Designing a minibinder against a bacterial thioredoxin

The binder covers a surface of the bacterial thiol reductase thioredoxin made mostly of loops, with short stretches of helix and strand. It offers two tryptophans, a cysteine beside a serine, a glycine-rich loop and several positive side chains. Every structure and binding effect described here is predicted by computer, and none has been measured in a laboratory.

Target sequence: MTPPTPLPPYSPETLGRAEADALPGPTVLEFGANWCSICQGATPAIAEALAGKALRHLRIEDGRGRPLGRAYGVKLWPTLVMLQDGREVARVVRPQGPQDVTTALATLTG

Starting binder, 70 residues: PKFKKFLFENKKLLLEAFDDNGNVYFIVYDEDTKTYYFGWSDDDDESAQEITESDAKKAMEEYIKEEKEQ

Predicted structure:
């Protein structure tokens, strides 16, 4: 088994809540900050769980001037919000290992 | 009222930043526990999470840089 591809850094959101509600298929929105050491520590588990999955994965900066995290009620970093056709079907707050993420992924189809 | 928990006595406000949506973002140091927090607050809600000293320094640096870039 090869190691999972490294994930990109968090970046500014490219869509708002209305656009996110319209996304087709399975999506994982991951909220965090590049300076956040807890986010950094969770990244390998997230990468492992999502490796090879046919889904959209967006790593989105949260904080000042970044309203999307507030729109999803994100309170702790990292938080993964799982959407099916734009509808939230699960979320994972501060995953402790890849199983926390894969368990939540079971709610997605596609 | 919830934001006041992190600015009570023996806490030092290190960063206070606002955005156009009425949110306040803050970094607070609790001198009693020697613990840093990053959080946000609005009219109805607030949240804070414990962060390291290194994280606090990086976050403050980032927010200062964003202020300059406007």
């Amino acid at each position: 088994m090869t190691p999972p591809t490294p994930l990109p850094p968090y970046s500014p959101e490219t869509l708002g809540r209305a656009e996110a509600d319209a996304l087709p298929g399975p999506t994982v929105l991951e909220f965090g900050a590049n300076w956040c050491s807890i986010c950094q520590g969770a990244t390998p588990a997230i990468a492992e769980a999502l490796a090879g999955k046919a889904l959209r994965h967006l790593r989105i900066e949260d904080g000042r001037g970044r309203p999307l995290g507030r729109a999803y009620g994100v309170k702790l970093w990292p938080t993964l919000v799982m959407l099916q056709d734009g509808r939230e079907v699960a979320r994972v707050v501060r995953p402790q290992g890849p199983q926390d993420v894969t368990t939540a992924l079971a709610t997605l189809t596609g | 009222p919830k934001f006041k928990k992190f600015l009570f006595e023996n806490k030092k406000l290190l960063l206070e930043a606002f955005d156009d949506n009425g949110n306040v973002y803050f970094i607070v140091y609790d001198e009693d526990t020697k613990t840093y927090y990053f959080g946000w607050s609005d009219d109805d809600d607030e949240s804070a999470q414990e962060i390291t000293e290194s994280d606090a320094k990086k976050a403050m640096e980032e927010y200062i840089k964003e202020e300059k870039e406007q």

At the start, the binder's first two strands lie against the target's Gly63–Gly65 loop. Its third and fourth strands meet target Arg70, Lys75–Trp77 and Arg94, while its second helix runs past target Trp35–Ser37, Glu61 and Arg64. Each trial applies one or more swaps to the binder and is compared with the current lead, initially this starting design.

Trial 1. How would you characterise the impact of D55L on the bound state? Prediction: it is strongly destabilised. Binder Asp55, in the second helix, rests against target Trp35, Cys36 and Ser37, and hydrogen bonds to both the backbone and side chain of Ser37. With leucine, no reliable bound arrangement emerges. Leucine is similar in size but cannot accept hydrogen bonds, so this site probably needs a short polar partner.

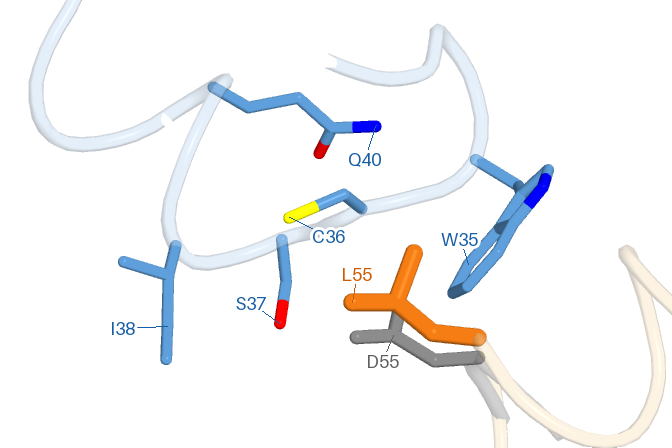
D55L, overlaid on the earlier design's pose near target Trp35, Cys36 and Ser37, with the old side chain gray, the new one orange and target residues blue. Dashes in these pictures mark polar contacts in a single prediction; the discussion ignores those that don't recur across predictions.

Trial 2. Can I order A17I/Y25W without worrying about losing binding? Prediction: yes, binding should improve. On the binder's first strand, Ile17 offers target Arg64 more hydrocarbon than alanine does. On the second, Trp25 gives up tyrosine's hydrogen bond to the target's Gly63 backbone, keeps touching Gly63 and Arg64, and reaches Arg70. Broader packing may outweigh binder Trp40's lost contact with target Lys75 and Trp77, though neither swap is isolated. This becomes the current lead.

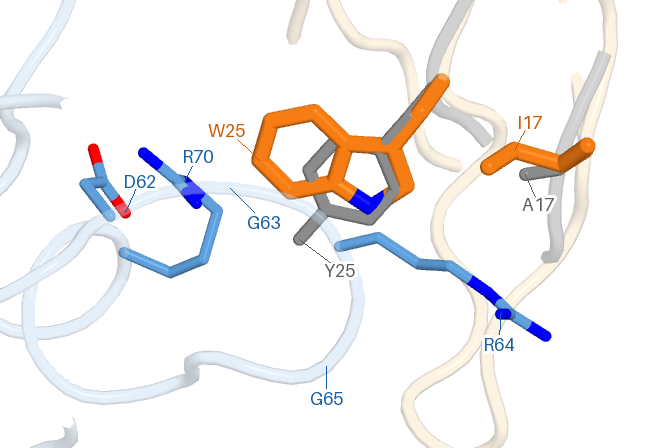
Y25W and A17I beside target Gly63, Arg64 and Arg70.

Trial 3. What would you expect if N23Y were applied to the binder and then tested against the target? Prediction: stronger binding, probably. Binder Asn23, on the second strand, only grazes target Arg70, whereas tyrosine lies against it. An aromatic ring suits arginine's flat, charged end, which plausibly explains the gain. The swap is kept.

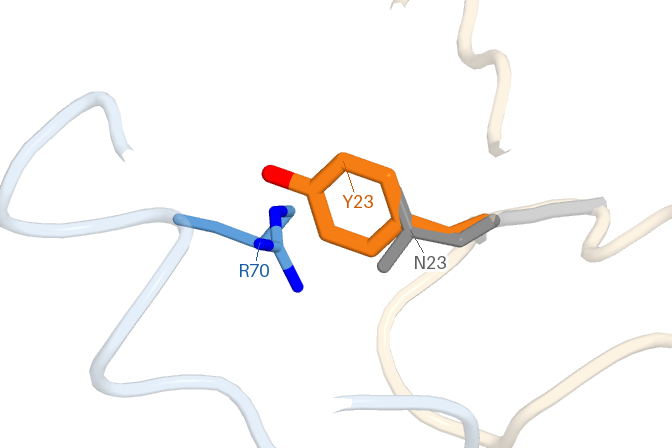
N23Y beside target Arg70.

Trial 4. How does I17E/D19E affect the bound state? Prediction: it is strongly destabilised. Binder Glu17 loses isoleucine's packing against target Arg64. On the same strand, Asp19 hydrogen bonds to the target's Gly65 backbone, but Glu19 merely brushes Arg64. Neighbouring binder residues pick up contacts with this loop, while binder Gln49 loses its hydrogen bond to target Arg94. Neither new acid forms a salt bridge, suggesting that fit matters more here than opposite charge.

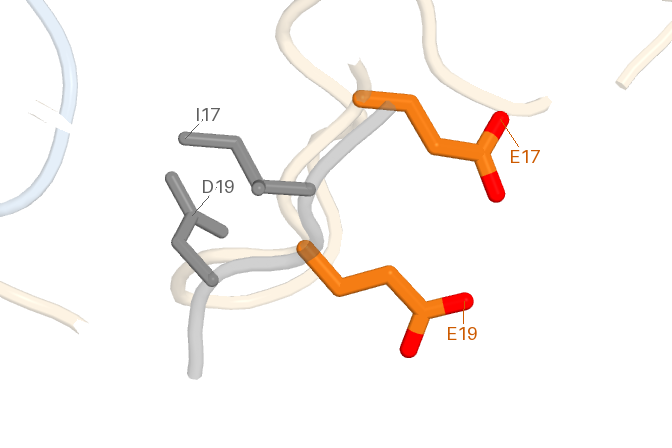
D19E and I17E, with the old binder overlaid on the new pose and no target residue near enough to draw.

Trial 5. Can I order F18P/N21Y/Y37W/E67Y without risking binding? Prediction: yes, binding should strengthen. Binder Tyr21, in a loop, keeps asparagine's contact with target Pro67 and adds Gly65. Binder Pro18 preserves a backbone hydrogen bond to target Arg64 and may stiffen the first strand. Binder position 37 stays off the interface, and binder Tyr67 gives up glutamate's salt bridge to Arg64. The credit cannot be divided, and all four swaps enter the current lead.

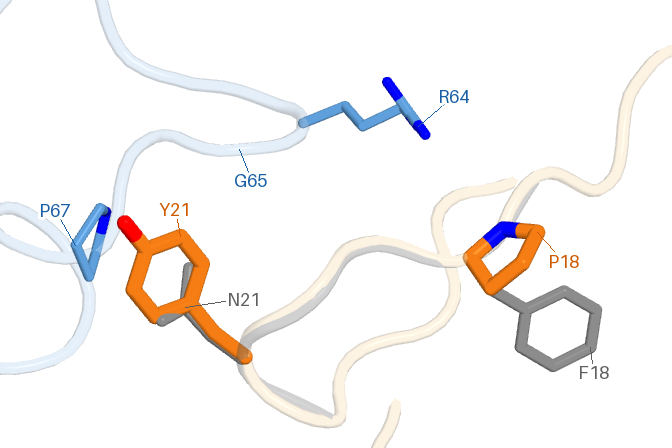
N21Y and F18P beside target Arg64, Gly65 and Pro67.

Trial 6. What would you expect from S47A? Prediction: roughly unchanged binding. Binder Ser47, on the fourth strand, touches target Lys75 and hydrogen bonds to its backbone. Alanine keeps only the packing, so that bond appears to add little, perhaps because water can replace it. The current lead stays.

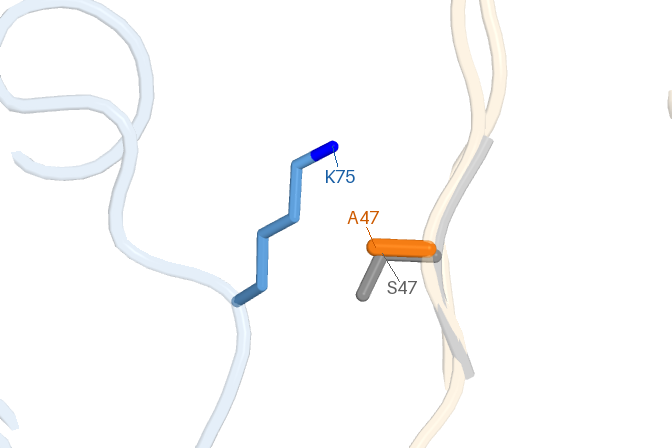
S47A beside target Lys75.

Trial 7. How would you characterise the impact of I17F/D45Y on the bound state? Prediction: it is destabilised. Binder Phe17 still meets target Arg64, but replacing the binder's loop residue Asp45 removes a salt bridge to target Lys75. Binder Ser47 also loses its hold on that lysine. Loosening this edge could explain the drop, although the bulkier residue at 17 may contribute.

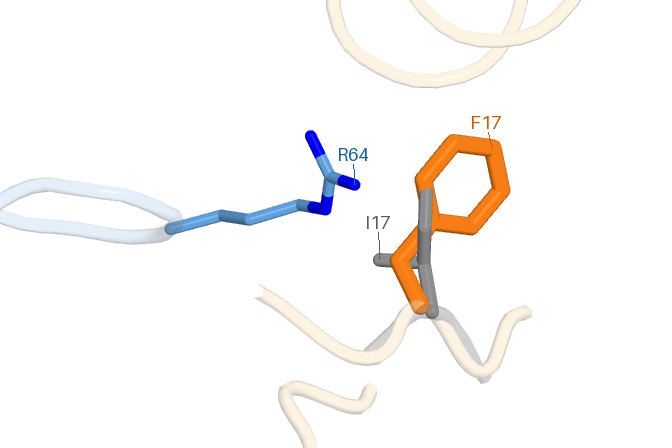
I17F beside target Arg64.

Trial 8. Can I order D19F/D55E/K58E without worrying about losing binding? Prediction: no, binding likely drops sharply. No dependable pose is found. The swaps replace binder Asp19 at target Gly65, binder Asp55 at target Ser37, and binder Lys58, which lies against target Trp35. Phenylalanine's ring cannot supply aspartate's hydrogen bond, and Glu55 may be too long to reproduce the original geometry, but the causes cannot be separated.

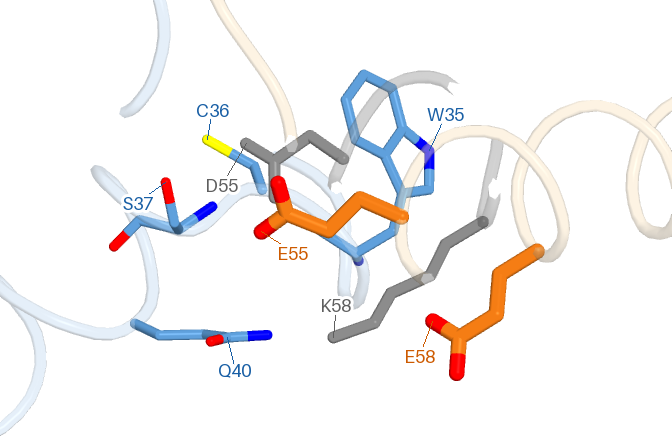
D55E and K58E near target Trp35, Cys36 and Ser37.

Trial 9. What would you expect if D19E/A59V were tested against the target? Prediction: much weaker binding, likely. Binder Glu19 keeps the hydrogen bond to target Gly65 but now leans on Arg64. Binder Pro18 loses its bond to Arg64, and binder Tyr21 leaves target Gly65 and Pro67, as though the longer acid displaces its neighbours. In the binder's second helix, Val59 touches target Trp35 as alanine does, though it may crowd it.

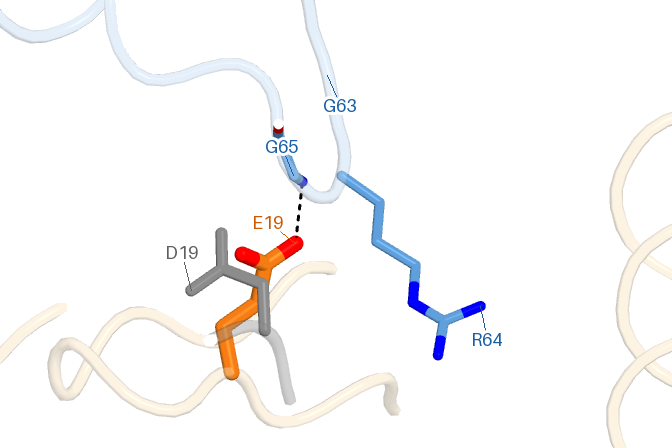
D19E beside target Gly63, Arg64 and Gly65.

Trial 10. What does I17L/S47R do to the bound state? Prediction: it is essentially unaltered. Binder Leu17 covers target Arg64 as isoleucine does. Binder Arg47 still touches target Lys75 but puts a positive charge beside it. Binder Asp45 loses its salt bridge to Lys75, and binder Tyr63 its hydrogen bond to the Arg64 backbone. The contacts do not explain why this costs so little. The current lead stays.

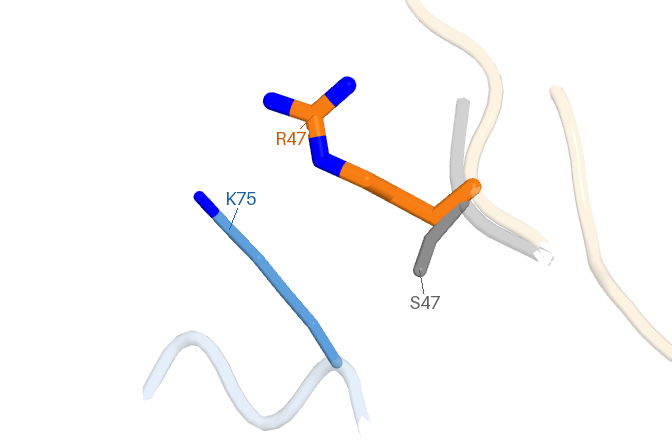
S47R beside target Lys75.

Trial 11. Can I order P1N/F3K/E9K/W25Y without risking binding? Prediction: yes, binding should hold steady. The first three positions have no lasting contact with the target. Binder Tyr25 trades tryptophan's packing on target Arg70 for hydrogen bonds to Arg70 and the Gly63 backbone, and binder Trp40 regains target Lys75. Either ring seems to serve here, and the current lead keeps Trp25.

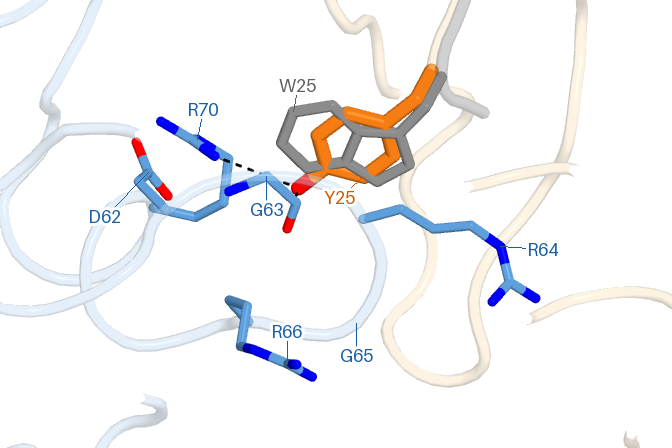
W25Y beside target Gly63, Arg64 and Arg70.

Trial 12. What would you expect from T52S? Prediction: about the same binding. Binder position 52 sits in a loop and only skims target Ser37 with either side chain. Threonine's extra methyl group apparently does little there, and the swap is not kept.

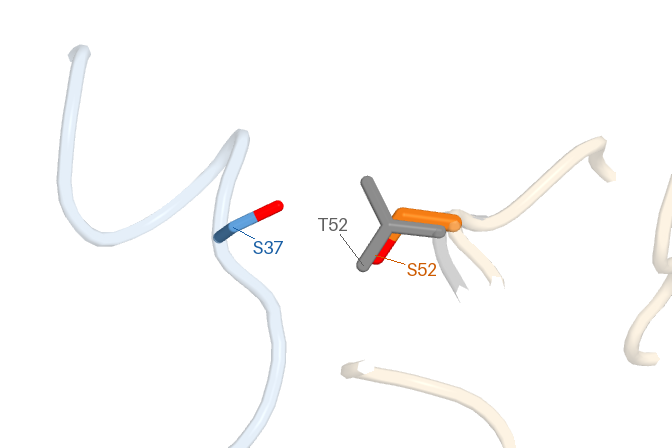
T52S near target Ser37.

Trial 13. How would you characterise the impact of W25F/D45N/A59L on the bound state? Prediction: it is greatly destabilised. Binder Phe25 keeps target Gly63 and Arg64 but loses Arg70, and neutral binder Asn45 loses the salt bridge to target Lys75. Binder Trp40 gains contact with that lysine, and binder Leu59 still meets target Trp35. Enlarging position 59 again accompanies a large predicted loss, but any of these swaps could contribute.

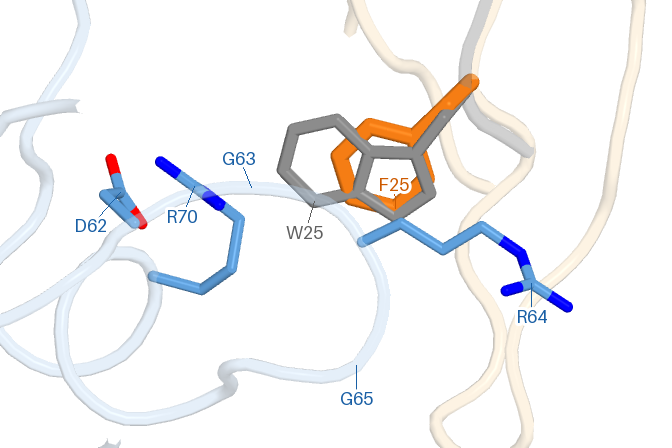
W25F beside target Gly63, Arg64 and Arg70.

Trial 14. Can I order Y21K/A48W without worrying about losing binding? Prediction: yes, binding should stay about level. Binder Lys21 lets go of target Gly65 but still touches Pro67, probably through its hydrocarbon stem. On the binder's fourth strand, Trp48 makes no more than alanine's glancing contact with target Leu76, so its bulk seems to go unused. The current lead stays.

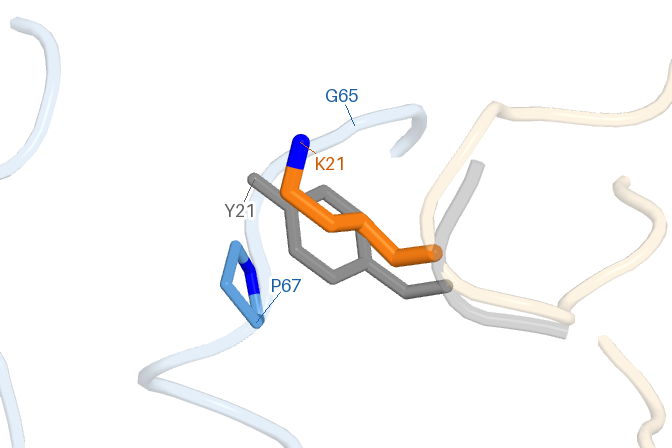
Y21K beside target Gly65 and Pro67.

Trial 15. What would you expect if D19P/W40Y/D55G were applied to the binder? Prediction: far weaker binding, likely. The variant has no convincing bound pose. Proline and glycine remove the binder carboxylates that meet target Gly65 and Ser37, and glycine may also loosen the helix. The effect of shrinking binder Trp40, which lies against target Arg70, cannot be read separately.

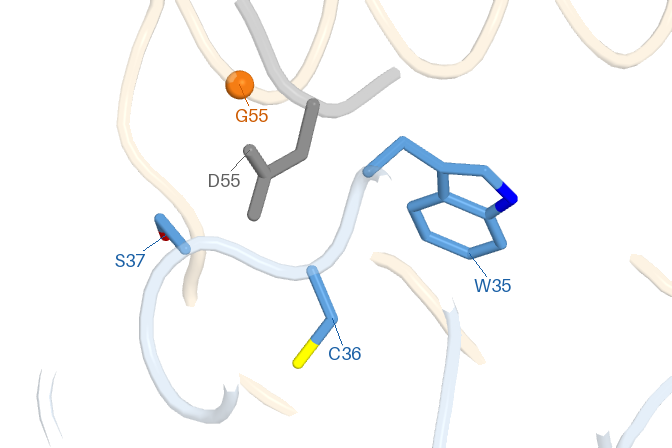
D55G near target Trp35, Cys36 and Ser37.

Trial 16. How does E16K/S47A/E62K affect the bound state? Prediction: it is stabilised. Binder Glu62, in the second helix, sits close to the like-charged target Glu61, whereas Lys62 forms a salt bridge with it. Binder Tyr63 trades its bond to the target's Arg64 backbone for packing and a hydrogen bond with Trp35. Binder position 16 stays off the interface and S47A alone is neutral, so the charge reversal at 62 is the likeliest cause, though it is not isolated. All three swaps join the current lead.

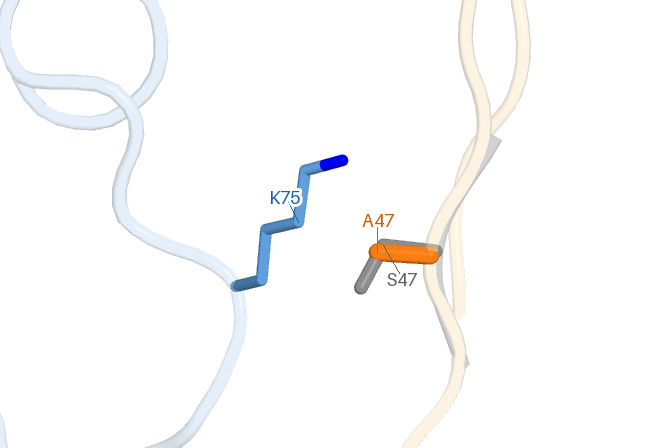
S47A beside target Lys75.

Trial 17. Can I order Y23E/D55A/K58W/A59L without risking binding? Prediction: no, binding probably falls steeply. Binder Ala55, Trp58 and Leu59 all touch target Trp35, but Ala55 loses Cys36 and the hydrogen bonds to Ser37. Binder Glu23 touches target Arg70 without forming a salt bridge. Binder Asp19 also leaves target Gly65, and binder Lys62 parts from target Glu61. Extra bulk around Trp35 apparently cannot make up for these losses.

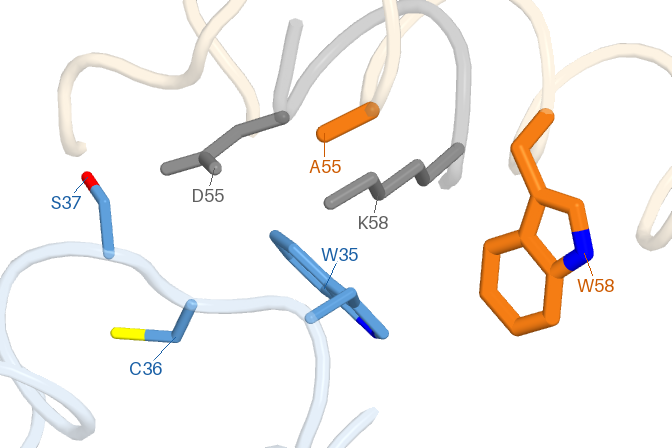
D55A and K58W near target Trp35, Cys36 and Ser37.

Trial 18. What would you expect from Y21H/E50F? Prediction: much weaker binding, probably. No trustworthy complex emerges. In the current lead, binder Tyr21 covers target Gly65 and Pro67, and binder Glu50, on the fourth strand, is only just in touch with target Ile38 and Arg94. Since lysine is tolerated at 21, the phenylalanine is a reasonable suspect, but the contacts do not settle it.

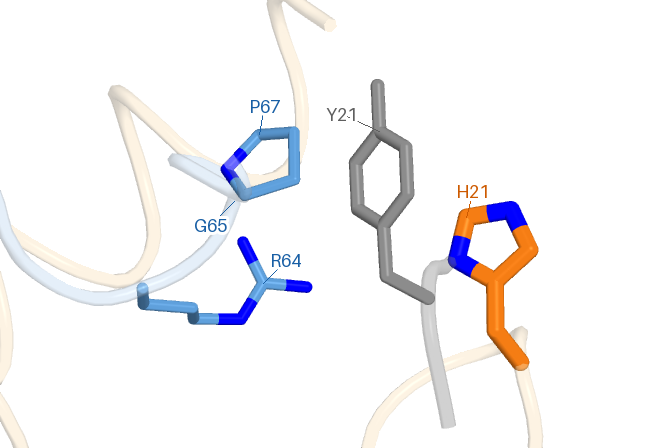
Y21H, overlaid on the earlier design's pose near target Arg64, Gly65 and Pro67.

Trial 19. How would you characterise the impact of D19E/D45E on the bound state? Prediction: it is strongly destabilised. Both acids grow by one carbon. Binder Glu45 keeps the salt bridge to target Lys75, but binder Glu19 loses Gly65 and finds no stable partner, and binder Tyr63 loses its hydrogen bond to target Trp35. As in the other D19E variants, the longer side chain seems a poor match for this loop.

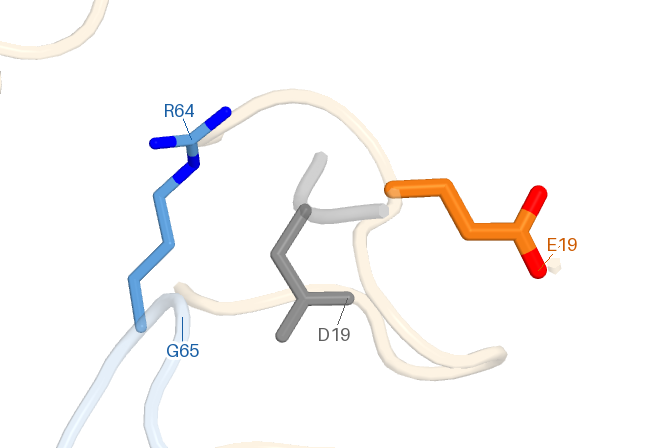
D19E near target Arg64 and Gly65.

The best design is the lead from trial 16, which is predicted to bind far better than the start. It carries E16K/A17I/F18P/N21Y/N23Y/Y25W/Y37W/S47A/E62K/E67Y, and its interface is modelled with confidence.

Final binder: PKFKKFLFENKKLLLKIPDDYGYVWFIVYDEDTKTYWFGWSDDDDEAAQEITESDAKKAMEKYIKEYKEQ

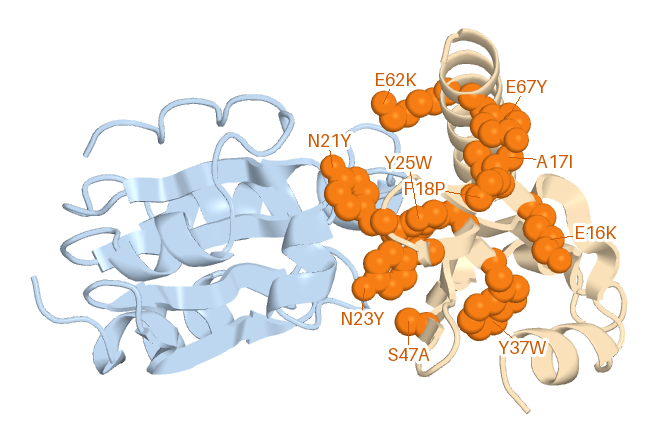
The whole final complex, with the target pale blue, the binder pale orange and side chains that differ from the start as orange spheres.

The predictions favor two short acids on the binder: Asp55 against target Ser37, and Asp19 against the target's Gly65 backbone. Every variant replacing either does far worse, even with glutamate, although only Asp55 is changed on its own.

Along the target's Gly63–Arg70 stretch, they favor packing from binder isoleucine or leucine at 17, tyrosine at 23, and tryptophan or tyrosine at 25, with tyrosine or lysine at 21 against target Pro67. Binder lysine at 62 complements target Glu61, and aspartate remains the safest choice at 45, facing target Lys75. Binder Phe38, Ile51 and Tyr63 on target Trp35, and binder Gln49 bonding to target Trp77 and Arg94, also carry the modelled interface but are never varied.

Binder positions 47, 48 and 52 appear forgiving. On the evidence of combined swaps, the predictions argue against enlarging binder Ala59 beside target Trp35, and against putting acids at binder positions 17 and 23 simply because target arginines are nearby.